# Shaping a Nanobody Against a Cyanobacterial NUDIX Hydrolase

The target was a NUDIX hydrolase from Cyanobacteriota.

Target sequence: MAKITTLSIPQSAVIPYRIQDGKLEILLITSSGGKRWIIPKGMIEIFMKPHDSAAKEAWEEAGVVGEVSETPIGTYSYKKSGCTFLVEVFALRVDTVFHHWPEAKIRKREWLSYKQAIKRIEESDLKQILLEFPLHIMSV

Starting nanobody, numbered sequentially along the chain: QVQLVESGGGLVRTGGSLRLSCAASGSILRANNVKWYRQAPGLQREWIATIDILDVTLYASSVEGRFTGSRENEETVYLYLNNLEPEDTAVYYCEVTDLRLRQSYWGQGTQVTVSS

Modelled complex:
Amino acid sequence: MAKITTLSIPQSAVIPYRIQDGKLEILLITSSGGKRWIIPKGMIEIFMKPHDSAAKEAWEEAGVVGEVSETPIGTYSYKKSGCTFLVEVFALRVDTVFHHWPEAKIRKREWLSYKQAIKRIEESDLKQILLEFPLHIMSV
Amino acid sequence: QVQLVESGGGLVRTGGSLRLSCAASGSILRANNVKWYRQAPGLQREWIATIDILDVTLYASSVEGRFTGSRENEETVYLYLNNLEPEDTAVYYCEVTDLRLRQSYWGQGTQVTVSS
């Protein structure tokens, strides 16, 4: 007897952030088509933990490295080409911003205030994760 | 025990304005995001606004430009309702979710009625 289950393709992502002059800033990148602002994300690489895979995407897509959280701060799903993707979202405290990085020719990146980052993102579920973001990174 | 209390509802004409309040003692409002919902008769509850702990606000498209949320102090949050229309008639609720306890707290609601 076969069970029919909804299959979701796992991805992982990071919200790259820094505290600049006491203020929270978020790094966003353009999608590969250049029309939307997103966070770094990608398919979870074989033999990697989701948070390590997401940190690698941050390097490749956004040219940043730092300390990534081991526990996801949220998840969201989206549909593309008939598939459902489930994205685990991690926090990345950026230590270093590199001038040259693998996808620099196809991606723009921009540091935004926390408020501006929320307004720039189009995906509503990701906006909700961003609204909760300070509670995850500023609590002790 | 946590208690949220909404107030400020009432009957107004189309085009009118109201100020709703969400009040709670202690730090529950300051320490958490505050959300506003409404429920019209026969409809599902609708999220309409969030005021986060950094005072960033986000609104549902149905109310953006007409409603404004703000924190006034540690124990009170307001929702200003402007240019009200009959479709805004609903019971309005504030809500706080404490993520550490995984517990949602709701007020009892305040009725807003907009007449033609």

All structures were computed, and each effect came from comparing predicted interfaces rather than from measurement.

## Positions outside the contact surface

The first candidate carried Lys35→Thr in the binder's CDR1, where the lysine had no lasting contact with the target. With this swap, the binder formed a predicted interaction that roughly matched that of the starting sequence. Threonine made no stable contact either, so exchanging a long, charged side chain for a short, polar one had little apparent consequence. The starting design remained the parent sequence, the best design so far and the basis for the next candidate.

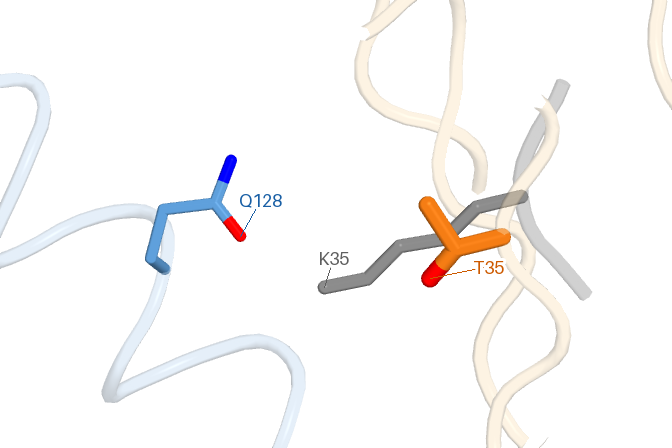
Lys35→Thr is shown near target Gln128, with the old side chain in gray, the new one in orange and the target in blue. In every panel, a dashed line is a polar contact in that particular model; a bond that most other predictions lack is treated as absent in the text.

Thr97→Asn changed a CDR3 residue that also lacked a regular partner on the target. The swap rendered the binder neither more nor less potent in predicted binding. Asparagine offered an amide for hydrogen bonding but found no consistent use for it at the interface, and the parent sequence was kept.

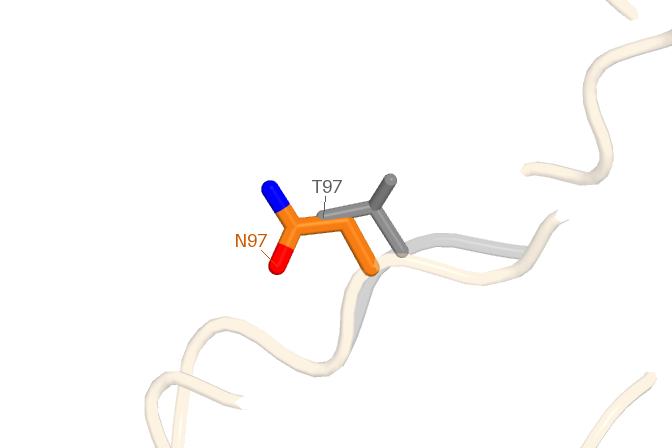
Thr97→Asn is shown with no target residue near enough to draw.

## CDR2 and the surface around target Tyr114 and Leu131

The next candidate combined Asp52→Tyr and Val56→Ile in CDR2. Asp52 had hydrogen-bonded to target Tyr114 and rested against both that ring and Leu131, while Val56 had touched target Tyr114 and Lys115. In silico, the pair was expected to lower affinity sharply. The binder could no longer be placed reliably on the target, leaving no new contacts to interpret. Both swaps added bulk beside Tyr114, and one removed its hydrogen-bond partner, so crowding or loss of that bond was plausible. Neither swap could be blamed alone, and neither was kept.

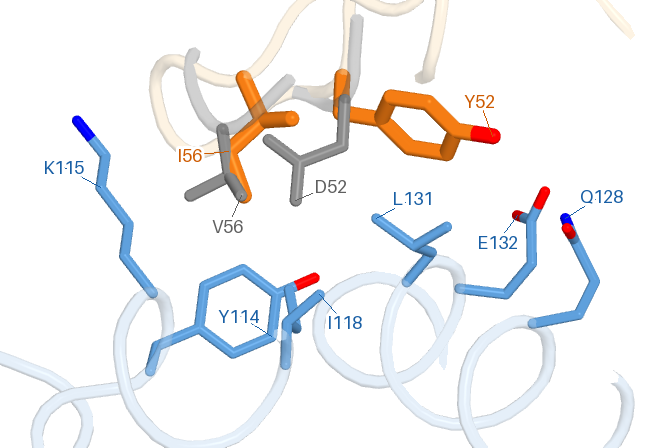
Asp52→Tyr and Val56→Ile are shown among target residues including Tyr114, Lys115 and Leu131.

Ile53→Ser replaced a CDR2 side chain that lay against target Pro134 and Leu135. On computed evidence, this swap seemed to hurt binding badly, and it was dropped. No dependable model of the complex emerged. Proline and leucine present nonpolar surfaces, and a small hydroxyl-bearing side chain probably could not cover them as isoleucine had.

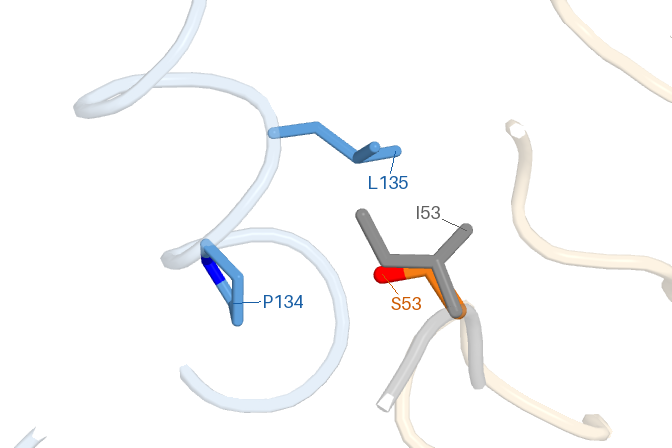
Ile53→Ser is shown beside target Pro134 and Leu135.

Ala31→Asn in CDR1 was then paired with Asp52→Asn. Ala31 had only grazed target Leu135, whereas Asp52 held the hydrogen bond to target Tyr114 and lay against Tyr114 and Leu131. Carrying both swaps, the binder formed a stronger predicted interaction than the parent sequence did, and this candidate became the new parent.

Asn31 still only grazed Leu135. Asn52 no longer packed against Tyr114 but kept the hydrogen bond to it, stayed against Leu131 and added a hydrogen bond to the Leu131 backbone. An amide can donate a hydrogen bond to a backbone carbonyl, which a charged carboxylate cannot do. That offered a plausible explanation, although the two swaps were never separated. Elsewhere, binder Lys35 gained a salt bridge with target Glu132, binder Trp47 met target Gln128, and binder Leu99 reached target His136.

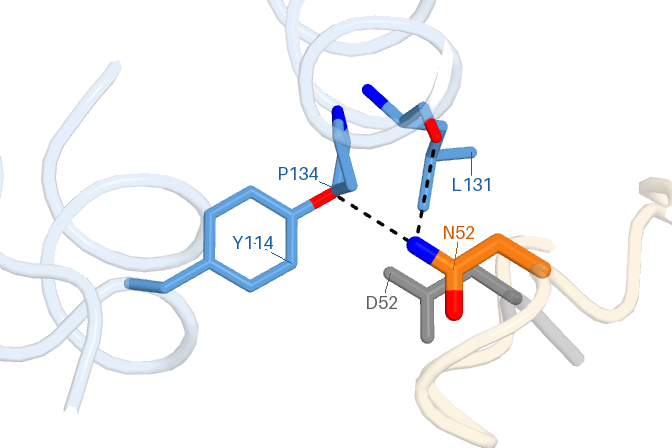
Asp52→Asn is shown with target Tyr114, Leu131 and Pro134.

## The patch around target Pro134 and Leu135

Ile53→Glu and Leu99→Gln altered CDR2 and CDR3 together. In the new parent, Ile53 touched target Pro134, Leu135 and Met138, and Leu99 touched target Leu135 and His136. The swaps rendered the binder far less potent in predicted binding and were discarded. The bound arrangement became uncertain. Both nonpolar side chains covering Leu135 had turned polar, and shedding water from such groups to bury them against hydrocarbon was probably costly.

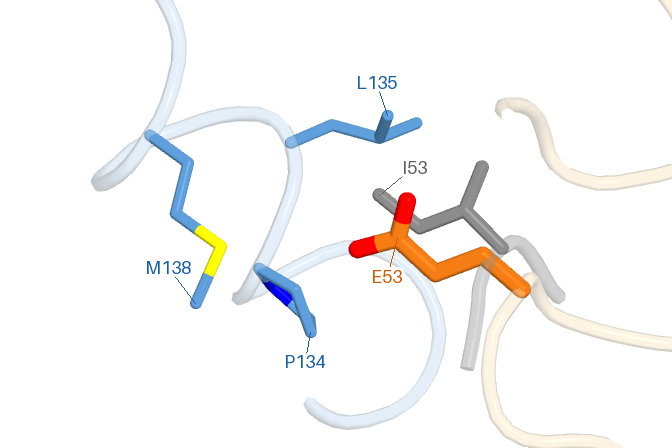
Ile53→Glu is shown facing target Pro134, Leu135 and Met138.

Another candidate joined Ile53→Gln with Arg100→Lys. Ile53 occupied the same nonpolar patch, and Arg100 in CDR3 hydrogen-bonded to the backbone of target Val140. By calculation, the combination was expected to lower affinity, so the parent sequence stayed. There was no trustworthy pose to inspect. Glutamine might have been too polar for the patch even without a charge, and lysine might have failed to reproduce arginine's hydrogen-bond geometry, but their shares were unknown.

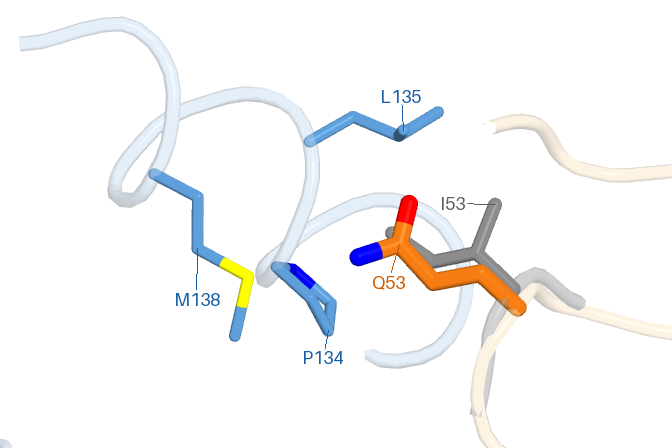
Ile53→Gln is shown next to target Pro134, Leu135 and Met138.

Ile53→Phe, made alone, put an aromatic ring where isoleucine had met target Pro134, Leu135 and Met138. In the prediction it appeared to hurt binding, and it was not retained. The binder's position was again poorly defined. Since phenylalanine is also hydrophobic, the result suggested that the size and shape of the side chain mattered here along with its nonpolar character.

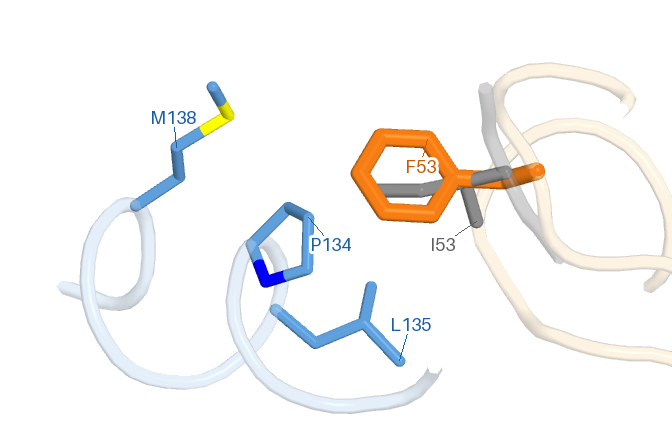
Ile53→Phe is shown with target Pro134, Leu135 and Met138.

## CDR1 beside target Leu131 and Glu132

Asn33→Asp and Lys35→Tyr changed the polar contacts of CDR1. Asn33 had hydrogen-bonded to the backbone of target Leu131, and Lys35 had formed the salt bridge with target Glu132. With these swaps, the modelled interaction was much weaker than that of the parent sequence, and both were rejected. No reliable complex was obtained. The pair removed a positive charge and added a negative one near Glu132, which could have turned attraction into repulsion. Aspartate also lacked the amide donor of Asn33.

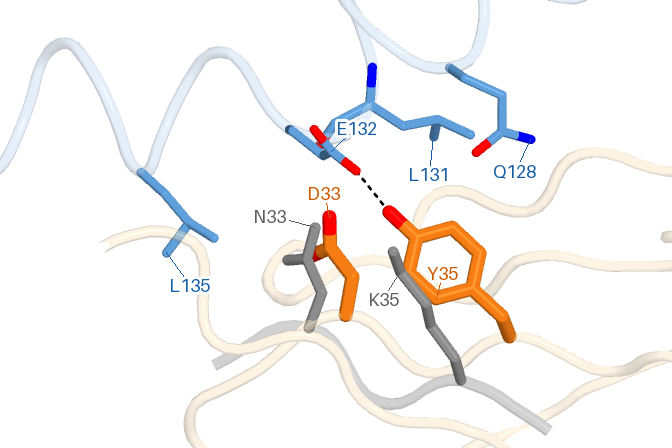
Asn33→Asp and Lys35→Tyr are shown with target Gln128, Leu131, Glu132 and Leu135.

## CDR2 and CDR3 along the target helices

Val56→Trp and Arg100→Phe introduced two aromatic side chains. Val56 had nestled against target Tyr114 and Leu131, and Arg100 had bonded to the target backbone at Val140. Together they made the binder far less potent in computed binding, and the parent sequence was unchanged. The model could not settle on a bound position. Tryptophan might have been too large for valine's space, while a phenylalanine side chain could not supply arginine's hydrogen bond. Either or both could have mattered.

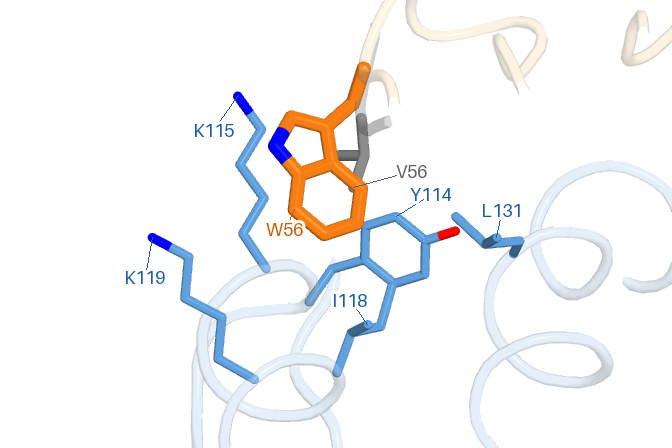
Val56→Trp is shown among target residues including Tyr114, Lys115, Ile118 and Leu131.

Leu58→Ala shortened a CDR2 side chain that stretched across target Lys127, Gln128 and Leu131. In silico, the swap was expected to reduce affinity, and it was set aside. Ala58 reached only Leu131, and binder Val56 lost its own contact with that residue. Leucine probably supplied the length needed to cover this helical surface, where even lysine and glutamine offer hydrocarbon segments for packing.

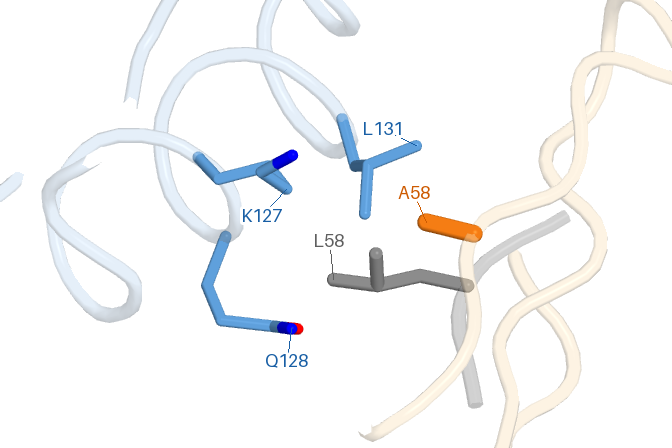
Leu58→Ala is shown beside target Lys127, Gln128 and Leu131.

Ile53→Pro returned to the binder position that contacted target Pro134, Leu135 and Met138. Judged by the model, it seemed to damage binding severely and was not carried forward. No credible pose remained. Proline is nonpolar, but it has less reach than isoleucine and restricts the backbone, so it might have both uncovered the patch and distorted CDR2.

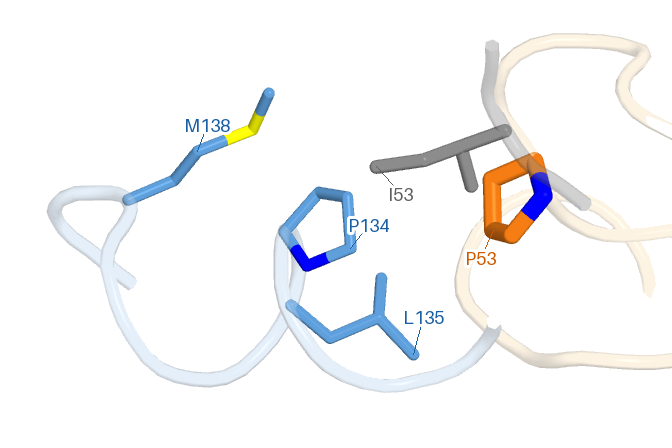
Ile53→Pro is shown near target Pro134, Leu135 and Met138.

Thr57→Ala in CDR2 and Arg102→Lys in CDR3 replaced residues that had no persistent target contact. Carrying them, the binder formed a stronger predicted interaction than the parent sequence, and both swaps passed into the new parent. Ala57 just brushed target Leu131, and Lys102 still had no regular partner. Binder Asn33 lost its hydrogen bond to the Leu131 backbone and came to rest on target Leu135, while binder Leu99 lost contact with target His136. These contacts did not clearly explain the gain, and neither swap could be credited separately.

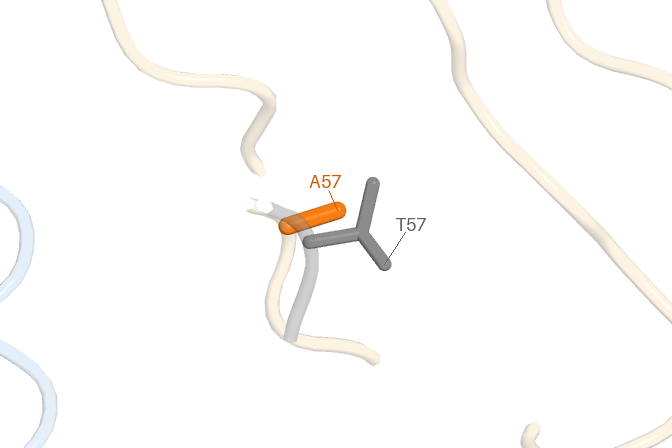
Thr57→Ala is shown without target residues, none being close enough to draw.

Leu99→Phe enlarged a CDR3 residue that by then touched only target Leu135. The swap rendered the binder more potent in predicted binding, and the candidate became the parent sequence. Phe99 lay against both Leu135 and His136, suggesting that its broad ring spanned the neighboring side chains better than leucine had. The salt bridge between binder Lys35 and target Glu132 disappeared, so that bridge was apparently dispensable in this setting.

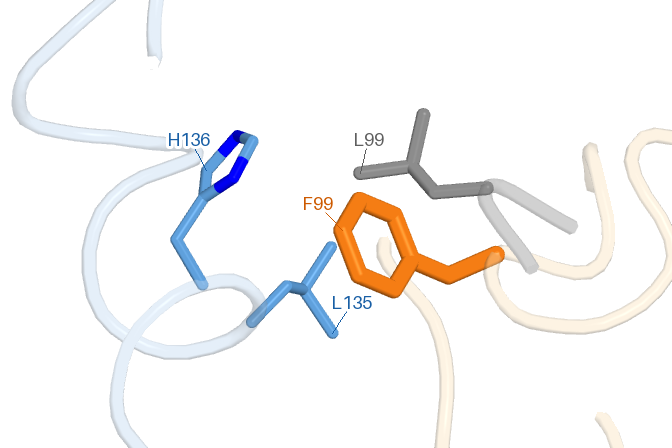
Leu99→Phe is shown with target Leu135 and His136.

Leu58→Ser placed a small polar residue where leucine had covered target Lys127, Gln128 and Leu131. Computation indicated that it would lower affinity greatly, and leucine was kept. Ser58 touched only Leu131, and binder Val56 again lost its contact with that residue. The pattern resembled that of alanine, pointing to lost packing. The polar hydroxyl might have added a further cost, though the two swaps were made in different parents.

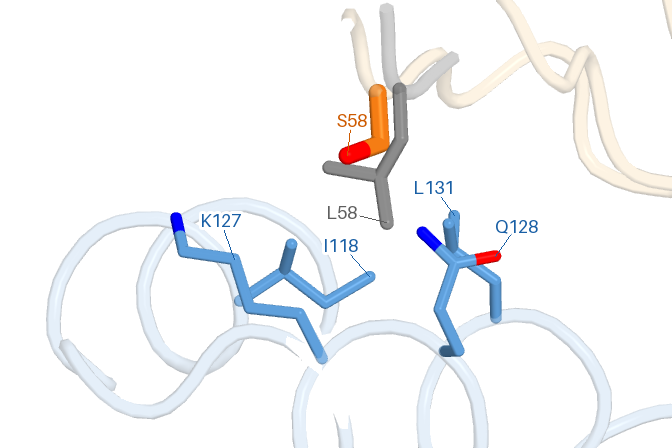
Leu58→Ser is shown with target Ile118, Lys127, Gln128 and Leu131.

Ile28→Val accompanied Leu58→Asp in the next candidate. Ile28 in CDR1 had no sustained target contact, while Leu58 lay across target Lys127, Gln128 and Leu131. In the prediction, the pair seemed to hurt binding greatly, and neither swap was adopted. Val28 remained out of steady contact. Asp58 touched Leu131 and hydrogen-bonded to Gln128, and binder Asn33 regained its bond to the Leu131 backbone. However, position 58 no longer packed against Lys127 or Gln128, and binder Val56 parted from Leu131. As with alanine and serine, lost nonpolar coverage was a likely cause, although a contribution from Val28 could not be excluded.

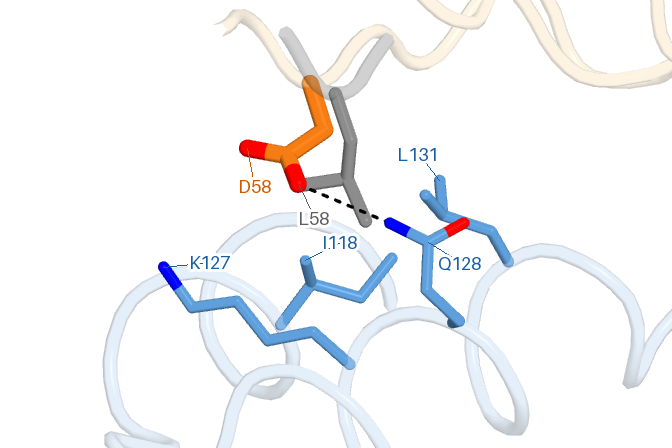
Leu58→Asp is shown near target Ile118, Lys127, Gln128 and Leu131.

Thr50→Asp was combined with Ile53→Phe in CDR2. Thr50 had rested on target Leu131, and Ile53 in this parent touched target Pro134 and Leu135. With both swaps, the binder formed a weaker predicted interaction than the parent sequence, which was retained. Asp50 still touched Leu131, and Phe53 contacted Pro134, Leu135 and also Met138. A charge against leucine could have been unfavorable, and phenylalanine alone had already fared worse in an earlier parent. Reaching more of the target did not necessarily mean fitting it better.

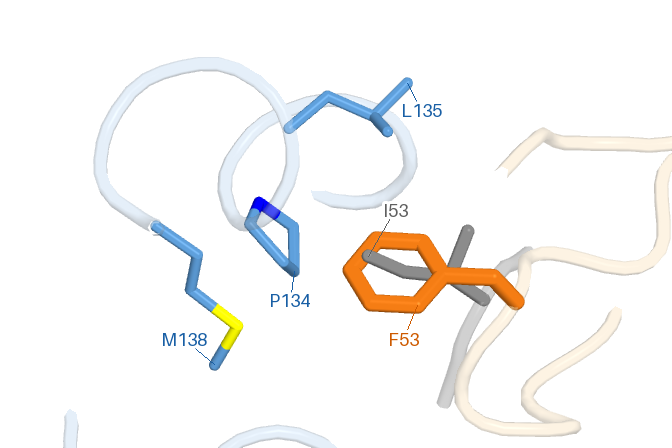
Ile53→Phe is shown alongside target Pro134, Leu135 and Met138.

## The interface as a whole

The best design overall carried Ala31→Asn, Asp52→Asn, Thr57→Ala, Leu99→Phe and Arg102→Lys. Its predicted binding was far better than that of the starting nanobody, and its interface was modelled with confidence.

Final sequence: QVQLVESGGGLVRTGGSLRLSCAASGSILRNNNVKWYRQAPGLQREWIATINILDVALYASSVEGRFTGSRENEETVYLYLNNLEPEDTAVYYCEVTDFRLKQSYWGQGTQVTVSS

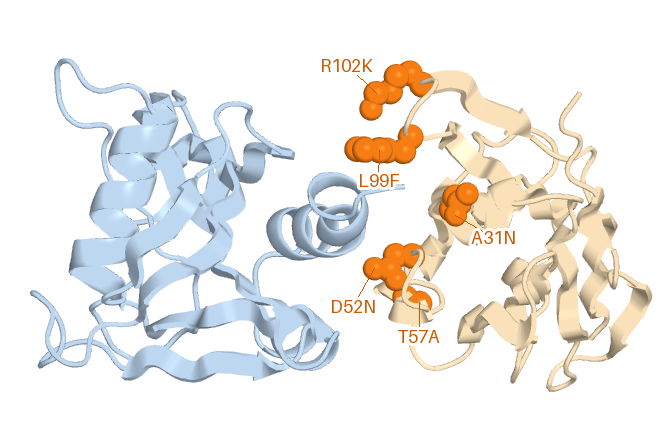
The whole final complex is shown with the target in pale blue, the binder in pale orange and the side chains that differ from the start as orange spheres.

The predictions favored a mostly nonpolar binder surface over target Tyr114, Leu131, Pro134 and Leu135, supplied chiefly by CDR2. Within it, binder Asn52 provided a compact, neutral hydrogen-bond partner for Tyr114 and the Leu131 backbone. Isoleucine was preferred at binder position 53, against Pro134 and Leu135, and leucine at position 58, across Lys127, Gln128 and Leu131. Binder Thr50, Leu54 and Val56 completed this surface, although Leu54 was never varied and the other two were changed only in pairs with other swaps. In CDR3, the predictions favored an aromatic ring at position 99 over target Leu135 and His136, with binder Arg100 lying against target Val140.

The predictions disfavored small or polar residues at position 58, and polar residues, proline or phenylalanine at position 53. With less certainty, because the evidence came from paired swaps, they also argued against added bulk at positions 52 and 56, negative charge at positions 33 and 50, a polar residue at position 99, and replacement of Arg100. Overall, they favored well-fitted nonpolar side chains, with hydrogen bonds added only where that coverage was preserved.